# Reading a nanobody interface on a DUF427 protein

A phenylalanine in a surface loop is the landmark of this site on a DUF427 domain-containing protein. Around it lie leucines, small polar side chains and a helical stretch bearing both charges.

Target sequence: MKASWNGVVVAESDDTVLVEGNHYFPESALKREYFTFSNHKTMCPWKGQATYLSLLINGELNADAAWTYVDPKPEAEQIRGRVAFWKGVKVTE

Starting nanobody: QLQLVESGGGLVQAGGSMRLSCAASRNFNFPDSGWHRQAPGKQRELVAKIGPLGPVYADSVKGRFTISRDNTKNTVYLQMNSLKVEDTAVYYCAAFDSSERKLYWGQGTQVTVSS

Predicted complex (target, then binder):
């Protein structure tokens, strides 16, 4: 699986977990140089609190383009620390 | 407005070490900061950053340079070891303020490595 934005691959792994239609990438698969800090958070009733990351590529910001559950509820343990993408980030094989 | 001030640059012999500091003005507390450099006639390039996923280094400096942060002093450091002539450049501190969605730059500090 590859995650891309603006023609740049920001994550690549053969080891993603599919939950509710979202591919969750291992943290080790992320190209860390493209990520920047976000203050955004949401709450999922069964997964727990999601924290967000933004993408910053060649001066262009995609705010809150990724999320992770660093301390998930027990039913979402399989995605602990994994990262999923939205907001125009394309996930392909 | 956030201001970033670099210090610690200068002349050093190849194989030597140098530590750069970047101090932020008051009321600045964010984890997303780092160092870029620009050699004469070249584009500015990332050297090291601290981001939400931990430190990132350019391949050319891995194992030689270490970025660190002291949040109590609003300061980011770049420890440069085993310096090479190719490391000669103006080094710029950068910090990203996610609440303003703005990237701030320092004025730069010259690092010159002589053989």

Nothing here is measured experimentally; structures and binding effects alike are computational predictions. Numbering runs sequentially along each chain, without an antibody scheme. Every replacement is made in the binder, within its recognition loops CDR1, CDR2 and CDR3. Each trial is compared with the parent, the best design so far, which stays in place unless a variant improves on it.

## 1. Positions 32 and 49

We change aspartate 32 to leucine in CDR1 and lysine 49 to methionine in CDR2. The aspartate touches and hydrogen-bonds to target Thr36 and Phe37, the latter through its backbone; the lysine bonds to the backbone of target Phe35. The predicted outcome is a large loss of affinity. No reliable pose emerges, plausibly because neither nonpolar side chain can supply those bonds.

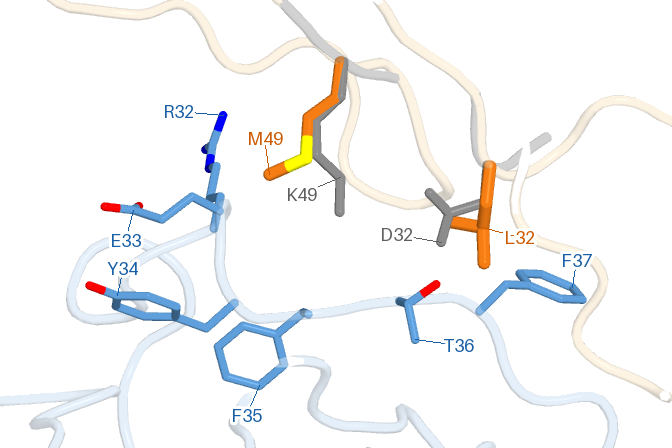
Aspartate 32 to leucine and lysine 49 to methionine are laid onto the parent's pose, with old side chains gray, new ones orange and target residues, including Phe35, Thr36 and Phe37, blue. These views use one predicted model apiece and draw its polar contacts as dashes; the discussion ignores those that don't recur across predictions.

## 2. Position 96

The replacement is phenylalanine 96 to leucine, removing a CDR3 ring that rests on target Thr36 and Leu61. The modelled complex stays about as strong as before, and the parent is kept. Of those partners, leucine reaches only Thr36. Binder Asp32 loses its bond to that threonine, while binder Lys49 gains one to the backbone of target Glu33, perhaps compensating.

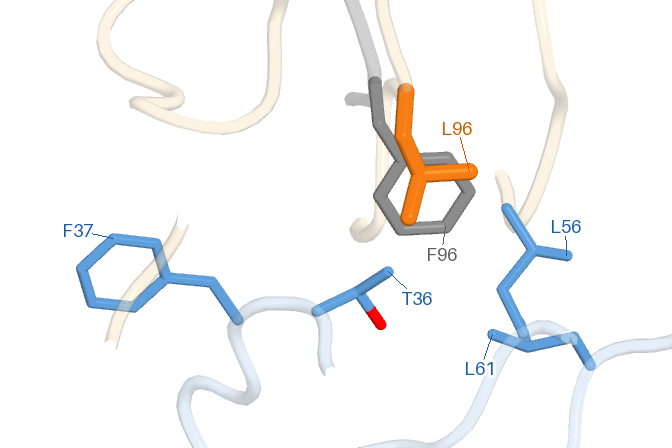
Phenylalanine 96 to leucine is shown with target Thr36 and Leu61.

## 3. Positions 53, 56 and 96

This trial combines leucine 53 to glutamate, valine 56 to histidine and phenylalanine 96 to histidine. In CDR2, the leucine lies against target Glu27, Leu30, Arg32 and Phe35, and the valine against target Arg32 and Glu33. Applied to the parent, the set is predicted to disfavor binding strongly. The pose is uncertain; charge in the leucine's partly nonpolar seat is one possible cause.

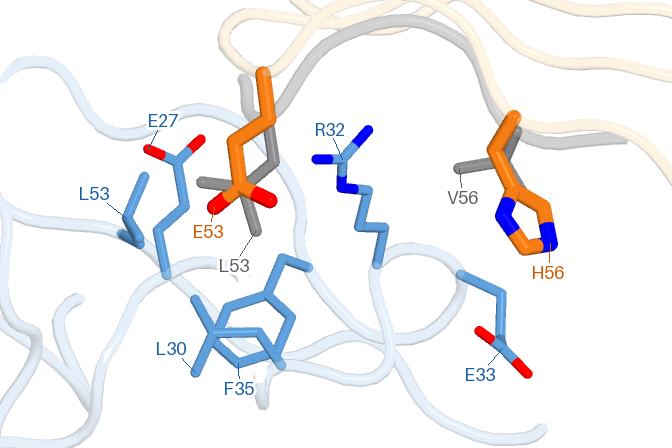
Leucine 53 to glutamate and valine 56 to histidine are overlaid near target Leu30, Arg32 and Phe35.

## 4. Positions 101 and 103

In CDR3, we change arginine 101 to glutamate and leucine 103 to glutamate. The arginine touches target Leu61 and Ala63, while the leucine has no consistent partner. The computed result is a gain in binding over the parent, and both replacements carry forward.

Binder Glu101 still meets target Leu61, and binder Glu103 grazes target Leu56 and Gly59. Binder Lys49 adds a bond to the backbone of target Glu33, and binder Ser98 settles against target Phe37. The glutamates' own contacts explain little, so the benefit may be indirect.

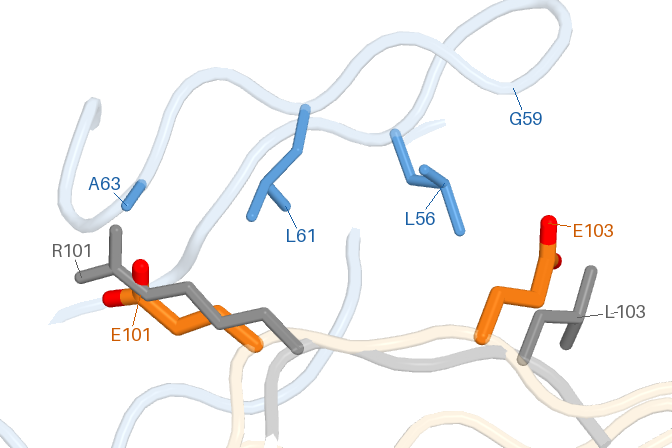
Arginine 101 to glutamate and leucine 103 to glutamate appear with target Leu56 and Leu61.

## 5. Positions 53, 96 and 98

Leucine 53 to aspartate and phenylalanine 96 to histidine accompany serine 98 to tyrosine. The serine touches target Phe37 and hydrogen-bonds to target Asn39. With these replacements, the binder is predicted to hold the target far less tightly. It cannot be placed reliably, possibly because two nonpolar contact residues turn polar together.

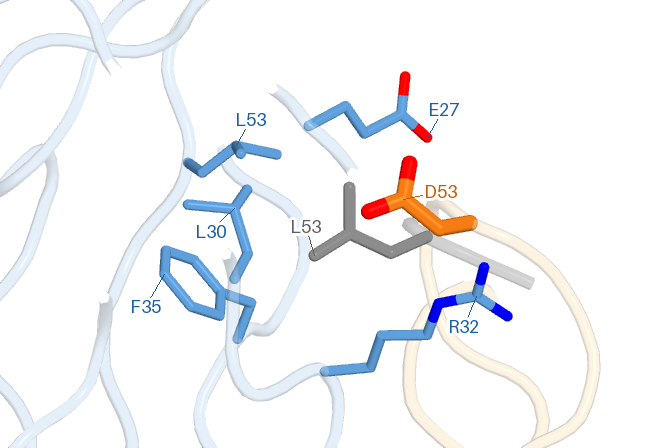
Leucine 53 to aspartate is overlaid near target Glu27, Leu30 and Phe35.

## 6. Positions 96 and 101

Phenylalanine 96 to lysine and glutamate 101 to valine alter two residues that touch target Leu61. The prediction is a large drop in affinity. With no dependable pose, we can only infer that a charged lysine suits this nonpolar neighbor poorly; the valine may also contribute.

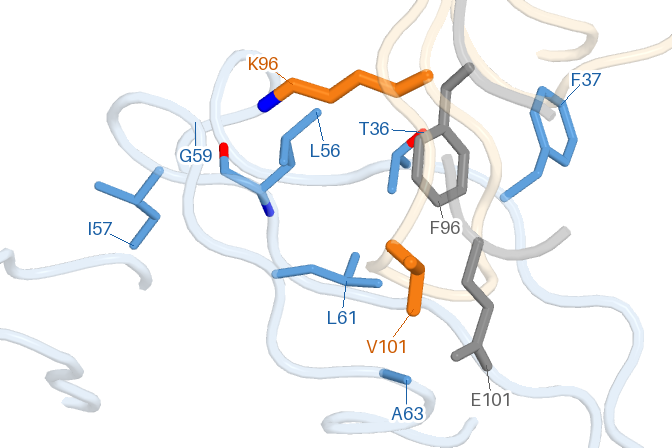
Phenylalanine 96 to lysine and glutamate 101 to valine are overlaid near target Thr36 and Leu61.

## 7. Positions 32, 98 and 99

We change aspartate 32 to alanine, serine 98 to glycine and serine 99 to arginine. Between them, the first two hydrogen-bond to target Thr36, Phe37 and Asn39, and the third brushes that asparagine. Owing to these replacements, the modelled complex weakens greatly. Its geometry is unresolved, but losing two hydrogen-bonding side chains is a likely cost.

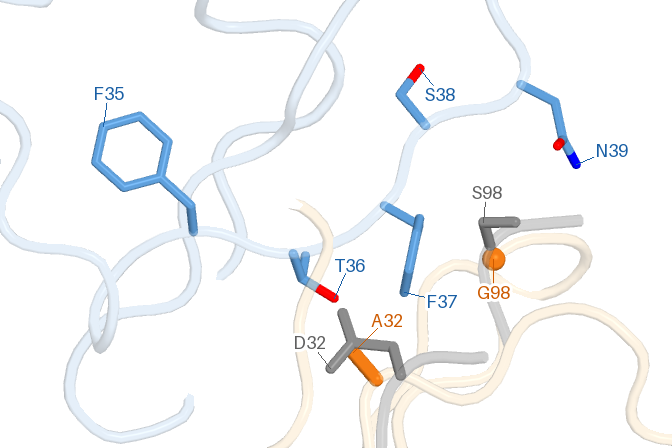
Aspartate 32 to alanine and serine 98 to glycine appear with target Thr36, Phe37 and Asn39.

## 8. Position 98

Serine 98 to proline removes a hydroxyl from the residue that meets target Phe37 and bonds to target Asn39. Applied to the parent, it is predicted to favor binding, and it carries forward.

Proline lies against both target residues without the hydrogen bond. Binder Lys49 gains packing against target Glu33, although binder Asp32 loses its bond to the backbone of target Phe37. This lone replacement earns the credit, probably because its ring adds nonpolar surface and restrains CDR3.

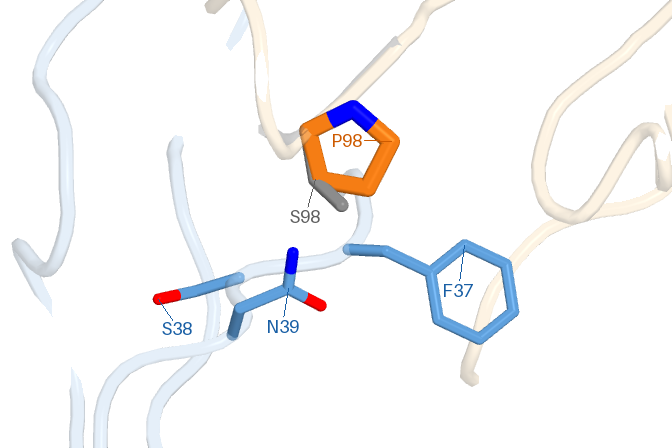
Serine 98 to proline is shown with target Phe37 and Asn39.

## 9. Positions 31 and 52

The replacements are proline 31 to glutamate and proline 52 to isoleucine. Both prolines touch target Phe37, and the second also meets target Phe35, Thr36 and Leu53. Computed binding shows a large loss relative to the parent. No trustworthy pose results; the compact ring at position 52 may fit where a branched side chain cannot.

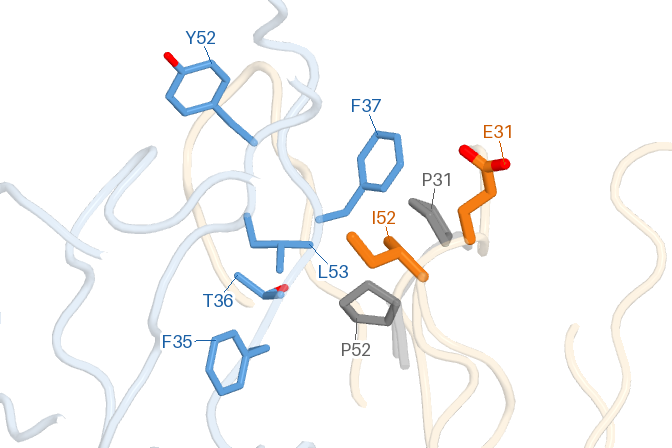
Proline 31 to glutamate and proline 52 to isoleucine appear with target Phe35 and Phe37.

## 10. Positions 96, 98 and 99

We change phenylalanine 96 to leucine, proline 98 to isoleucine and serine 99 to glutamine. The phenylalanine now touches target Thr36, Leu56 and Leu61, and the other two reach target Asn39. This binder is expected to bind less tightly. The leucine keeps only target Thr36, the isoleucine only target Phe37, and the glutamine has no steady partner. Since the leucine alone is neutral in an earlier parent, suspicion falls on the other two.

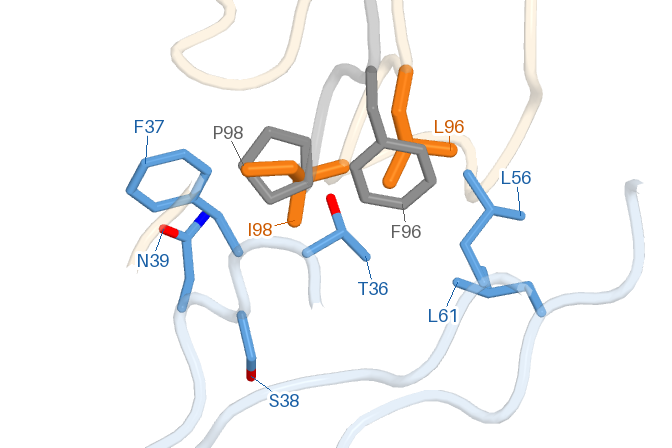
Phenylalanine 96 to leucine and proline 98 to isoleucine appear with target Thr36, Phe37 and Leu61.

## 11. Positions 52, 53 and 96

Proline 52 to asparagine, leucine 53 to tryptophan and phenylalanine 96 to threonine alter the packing around target Phe35 and Thr36. The predicted outcome is a steep loss of affinity. No pose is convincing, and any of the three changes in shape could spoil the fit.

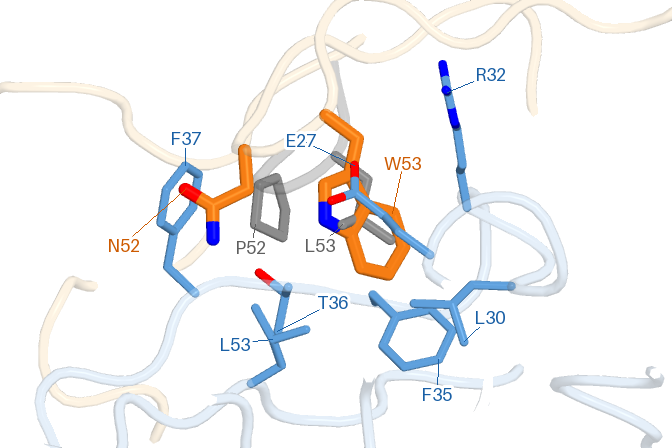
Proline 52 to asparagine and leucine 53 to tryptophan are overlaid near target Leu30, Phe35 and Phe37.

## 12. Positions 32 and 49

We change aspartate 32 to methionine and lysine 49 to tyrosine. The aspartate bonds to target Thr36, and the lysine to the backbone of target Glu33 and Phe35. Owing to this pair, the modelled complex weakens sharply. Placement is uncertain, but as in trial 1, lost hydrogen bonds are a reasonable explanation.

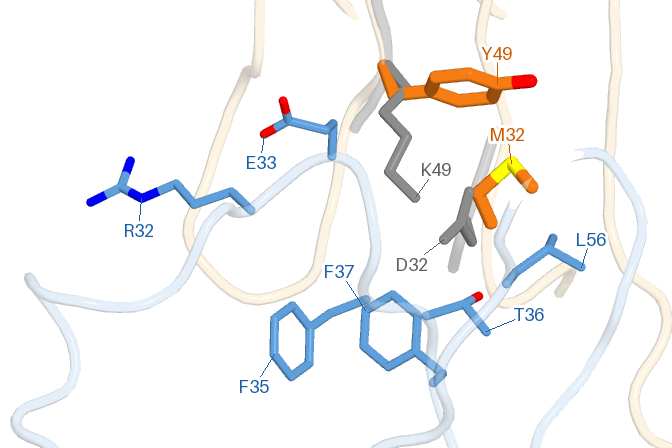
Aspartate 32 to methionine and lysine 49 to tyrosine are overlaid near target Glu33, Phe35 and Thr36.

## 13. Positions 53 and 56

Leucine 53 to glutamine and valine 56 to tyrosine replace two side chains resting on target Arg32. In the parent, they are predicted to disfavor binding heavily. Glutamine keeps target Leu30 and Arg32 but loses target Glu27, Phe35 and a backbone hydrogen bond to the arginine. Tyrosine touches only target Glu33. The thinner contact suggests that leucine fits better, though tyrosine may share the blame.

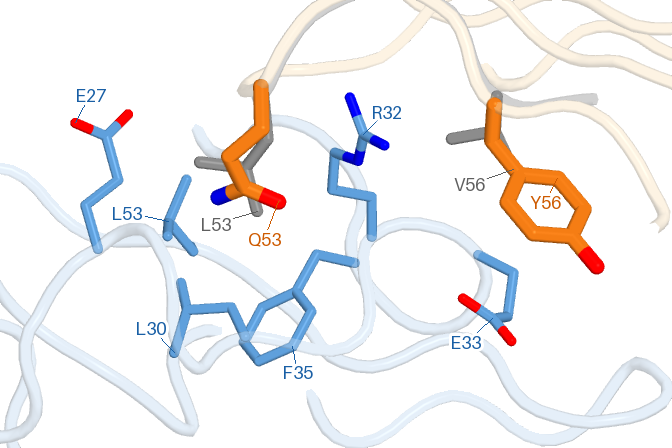
Leucine 53 to glutamine and valine 56 to tyrosine appear with target Leu30, Arg32 and Glu33.

## 14. Positions 49 and 96

Lysine 49 to serine shortens a side chain bonded to the target backbone, and phenylalanine 96 to isoleucine removes the ring beside target Thr36, Leu56 and Leu61. Computed binding falls far below the parent's. No clear pose emerges; serine is probably too short for the lysine's bonds, but its effect is not isolated.

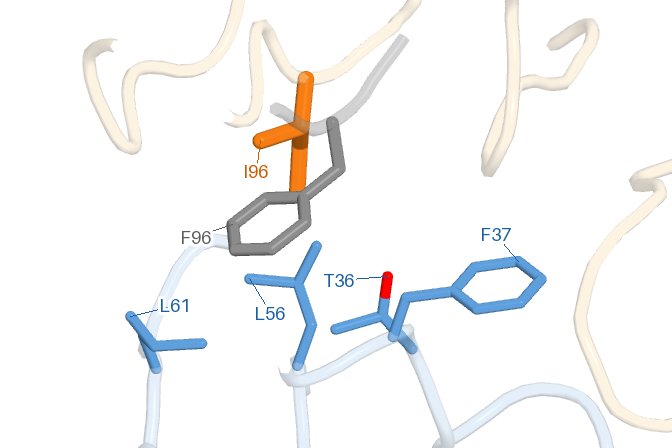
Phenylalanine 96 to isoleucine is overlaid near target Thr36, Leu56 and Leu61.

## 15. Positions 31, 56 and 99

We change proline 31 to aspartate, valine 56 to alanine and serine 99 to aspartate. The proline touches target Phe37, the valine meets target Arg32 and Glu33, and the serine skims target Asn39. With these replacements, the binder is predicted to bind more tightly, and all three carry forward.

Binder Asp99 hydrogen-bonds to target Asn39, while the other two positions give up some contact. Binder Asp32 trades its bond to target Thr36 for one to the backbone of target Phe37, and binder Glu103 settles onto target Leu56. A carboxylate is a good partner for an asparagine amide, which may explain the gain.

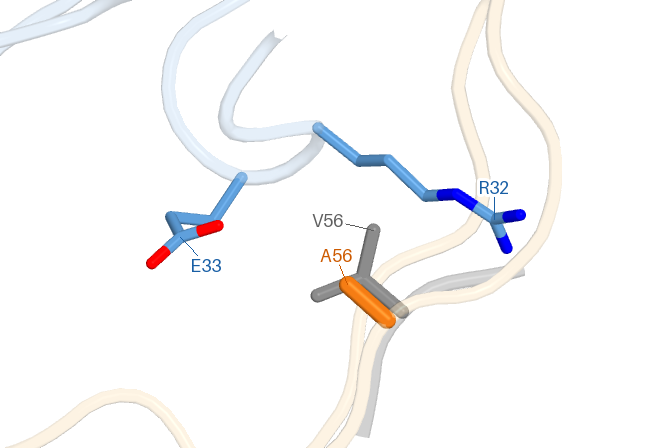
Valine 56 to alanine is shown with target Arg32 and Glu33.

## 16. Positions 49, 52 and 53

Lysine 49 to tyrosine, proline 52 to tyrosine and leucine 53 to aspartate change three CDR2 contacts with target Phe35. The predicted outcome is a large loss of affinity. The binder has no reliable placement, plausibly because added bulk and charge disrupt both packing and hydrogen bonding.

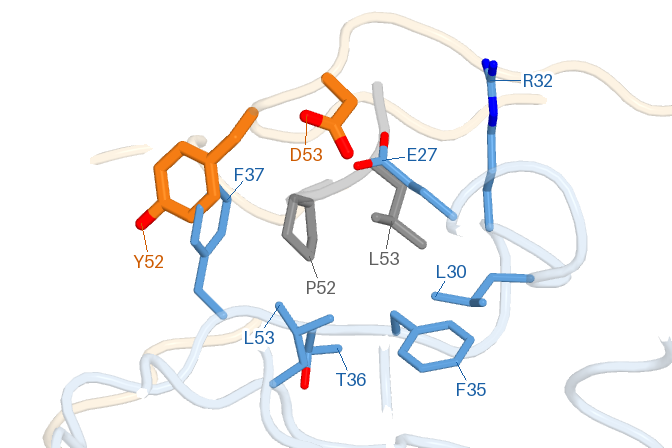
Proline 52 to tyrosine and leucine 53 to aspartate are overlaid near target Leu30, Phe35 and Phe37.

## 17. Positions 55 and 56

We change proline 55 to isoleucine and alanine 56 to valine, its starting identity. The proline makes a backbone hydrogen bond with target Arg32, and the alanine touches target Glu33. Owing to this pair, the modelled complex strengthens, and both are kept.

Isoleucine preserves the bond, valine lightly touches both target residues, and binder Lys49 loses its bond to the backbone of target Glu33. These contacts do not readily explain the gain.

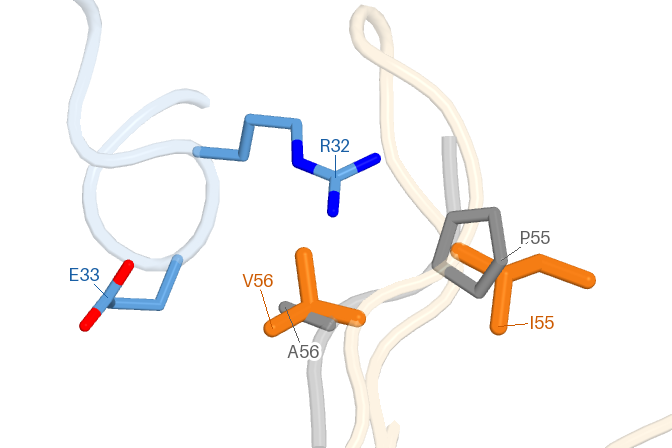
Proline 55 to isoleucine and alanine 56 to valine appear with target Arg32 and Glu33.

## What this target wants from a binder

The best design comes from trial 17, with a confidently modelled interface and predicted binding far better than the start's. Its changed residues are Asp31, Ile55, Pro98, Asp99, Glu101 and Glu103.

Final nanobody: QLQLVESGGGLVQAGGSMRLSCAASRNFNFDDSGWHRQAPGKQRELVAKIGPLGIVYADSVKGRFTISRDNTKNTVYLQMNSLKVEDTAVYYCAAFDPDEEKEYWGQGTQVTVSS

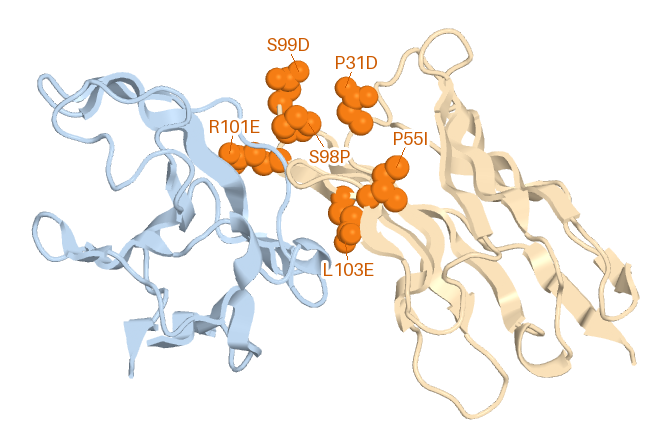
The final complex shows the target pale blue and the binder pale orange, with side chains that differ from the start as orange spheres.

The predictions favor a binder that covers target Phe35, Thr36 and Phe37 with both packing and hydrogen bonds. Binder Pro52 and Leu53 supply compact nonpolar shapes, while binder Asp32 and Lys49 bond to the target backbone. Binder position 96 suits a hydrophobic side chain, with phenylalanine retained and leucine tolerated when tried alone.

Near target Phe37 and Asn39, the predictions favor proline at binder position 98 and, less certainly, aspartate at 99. Glutamates at binder positions 101 and 103 are favored as a pair, despite the first lying near the like charge of target Asp64, and so is binder Ile55 with Val56.

They argue against polar or oversized residues at binder positions 52 and 53, polar ones at 96, and removing the hydrogen-bonding groups at 32 and 49. These warnings rest on combined replacements, so each position's share remains an inference.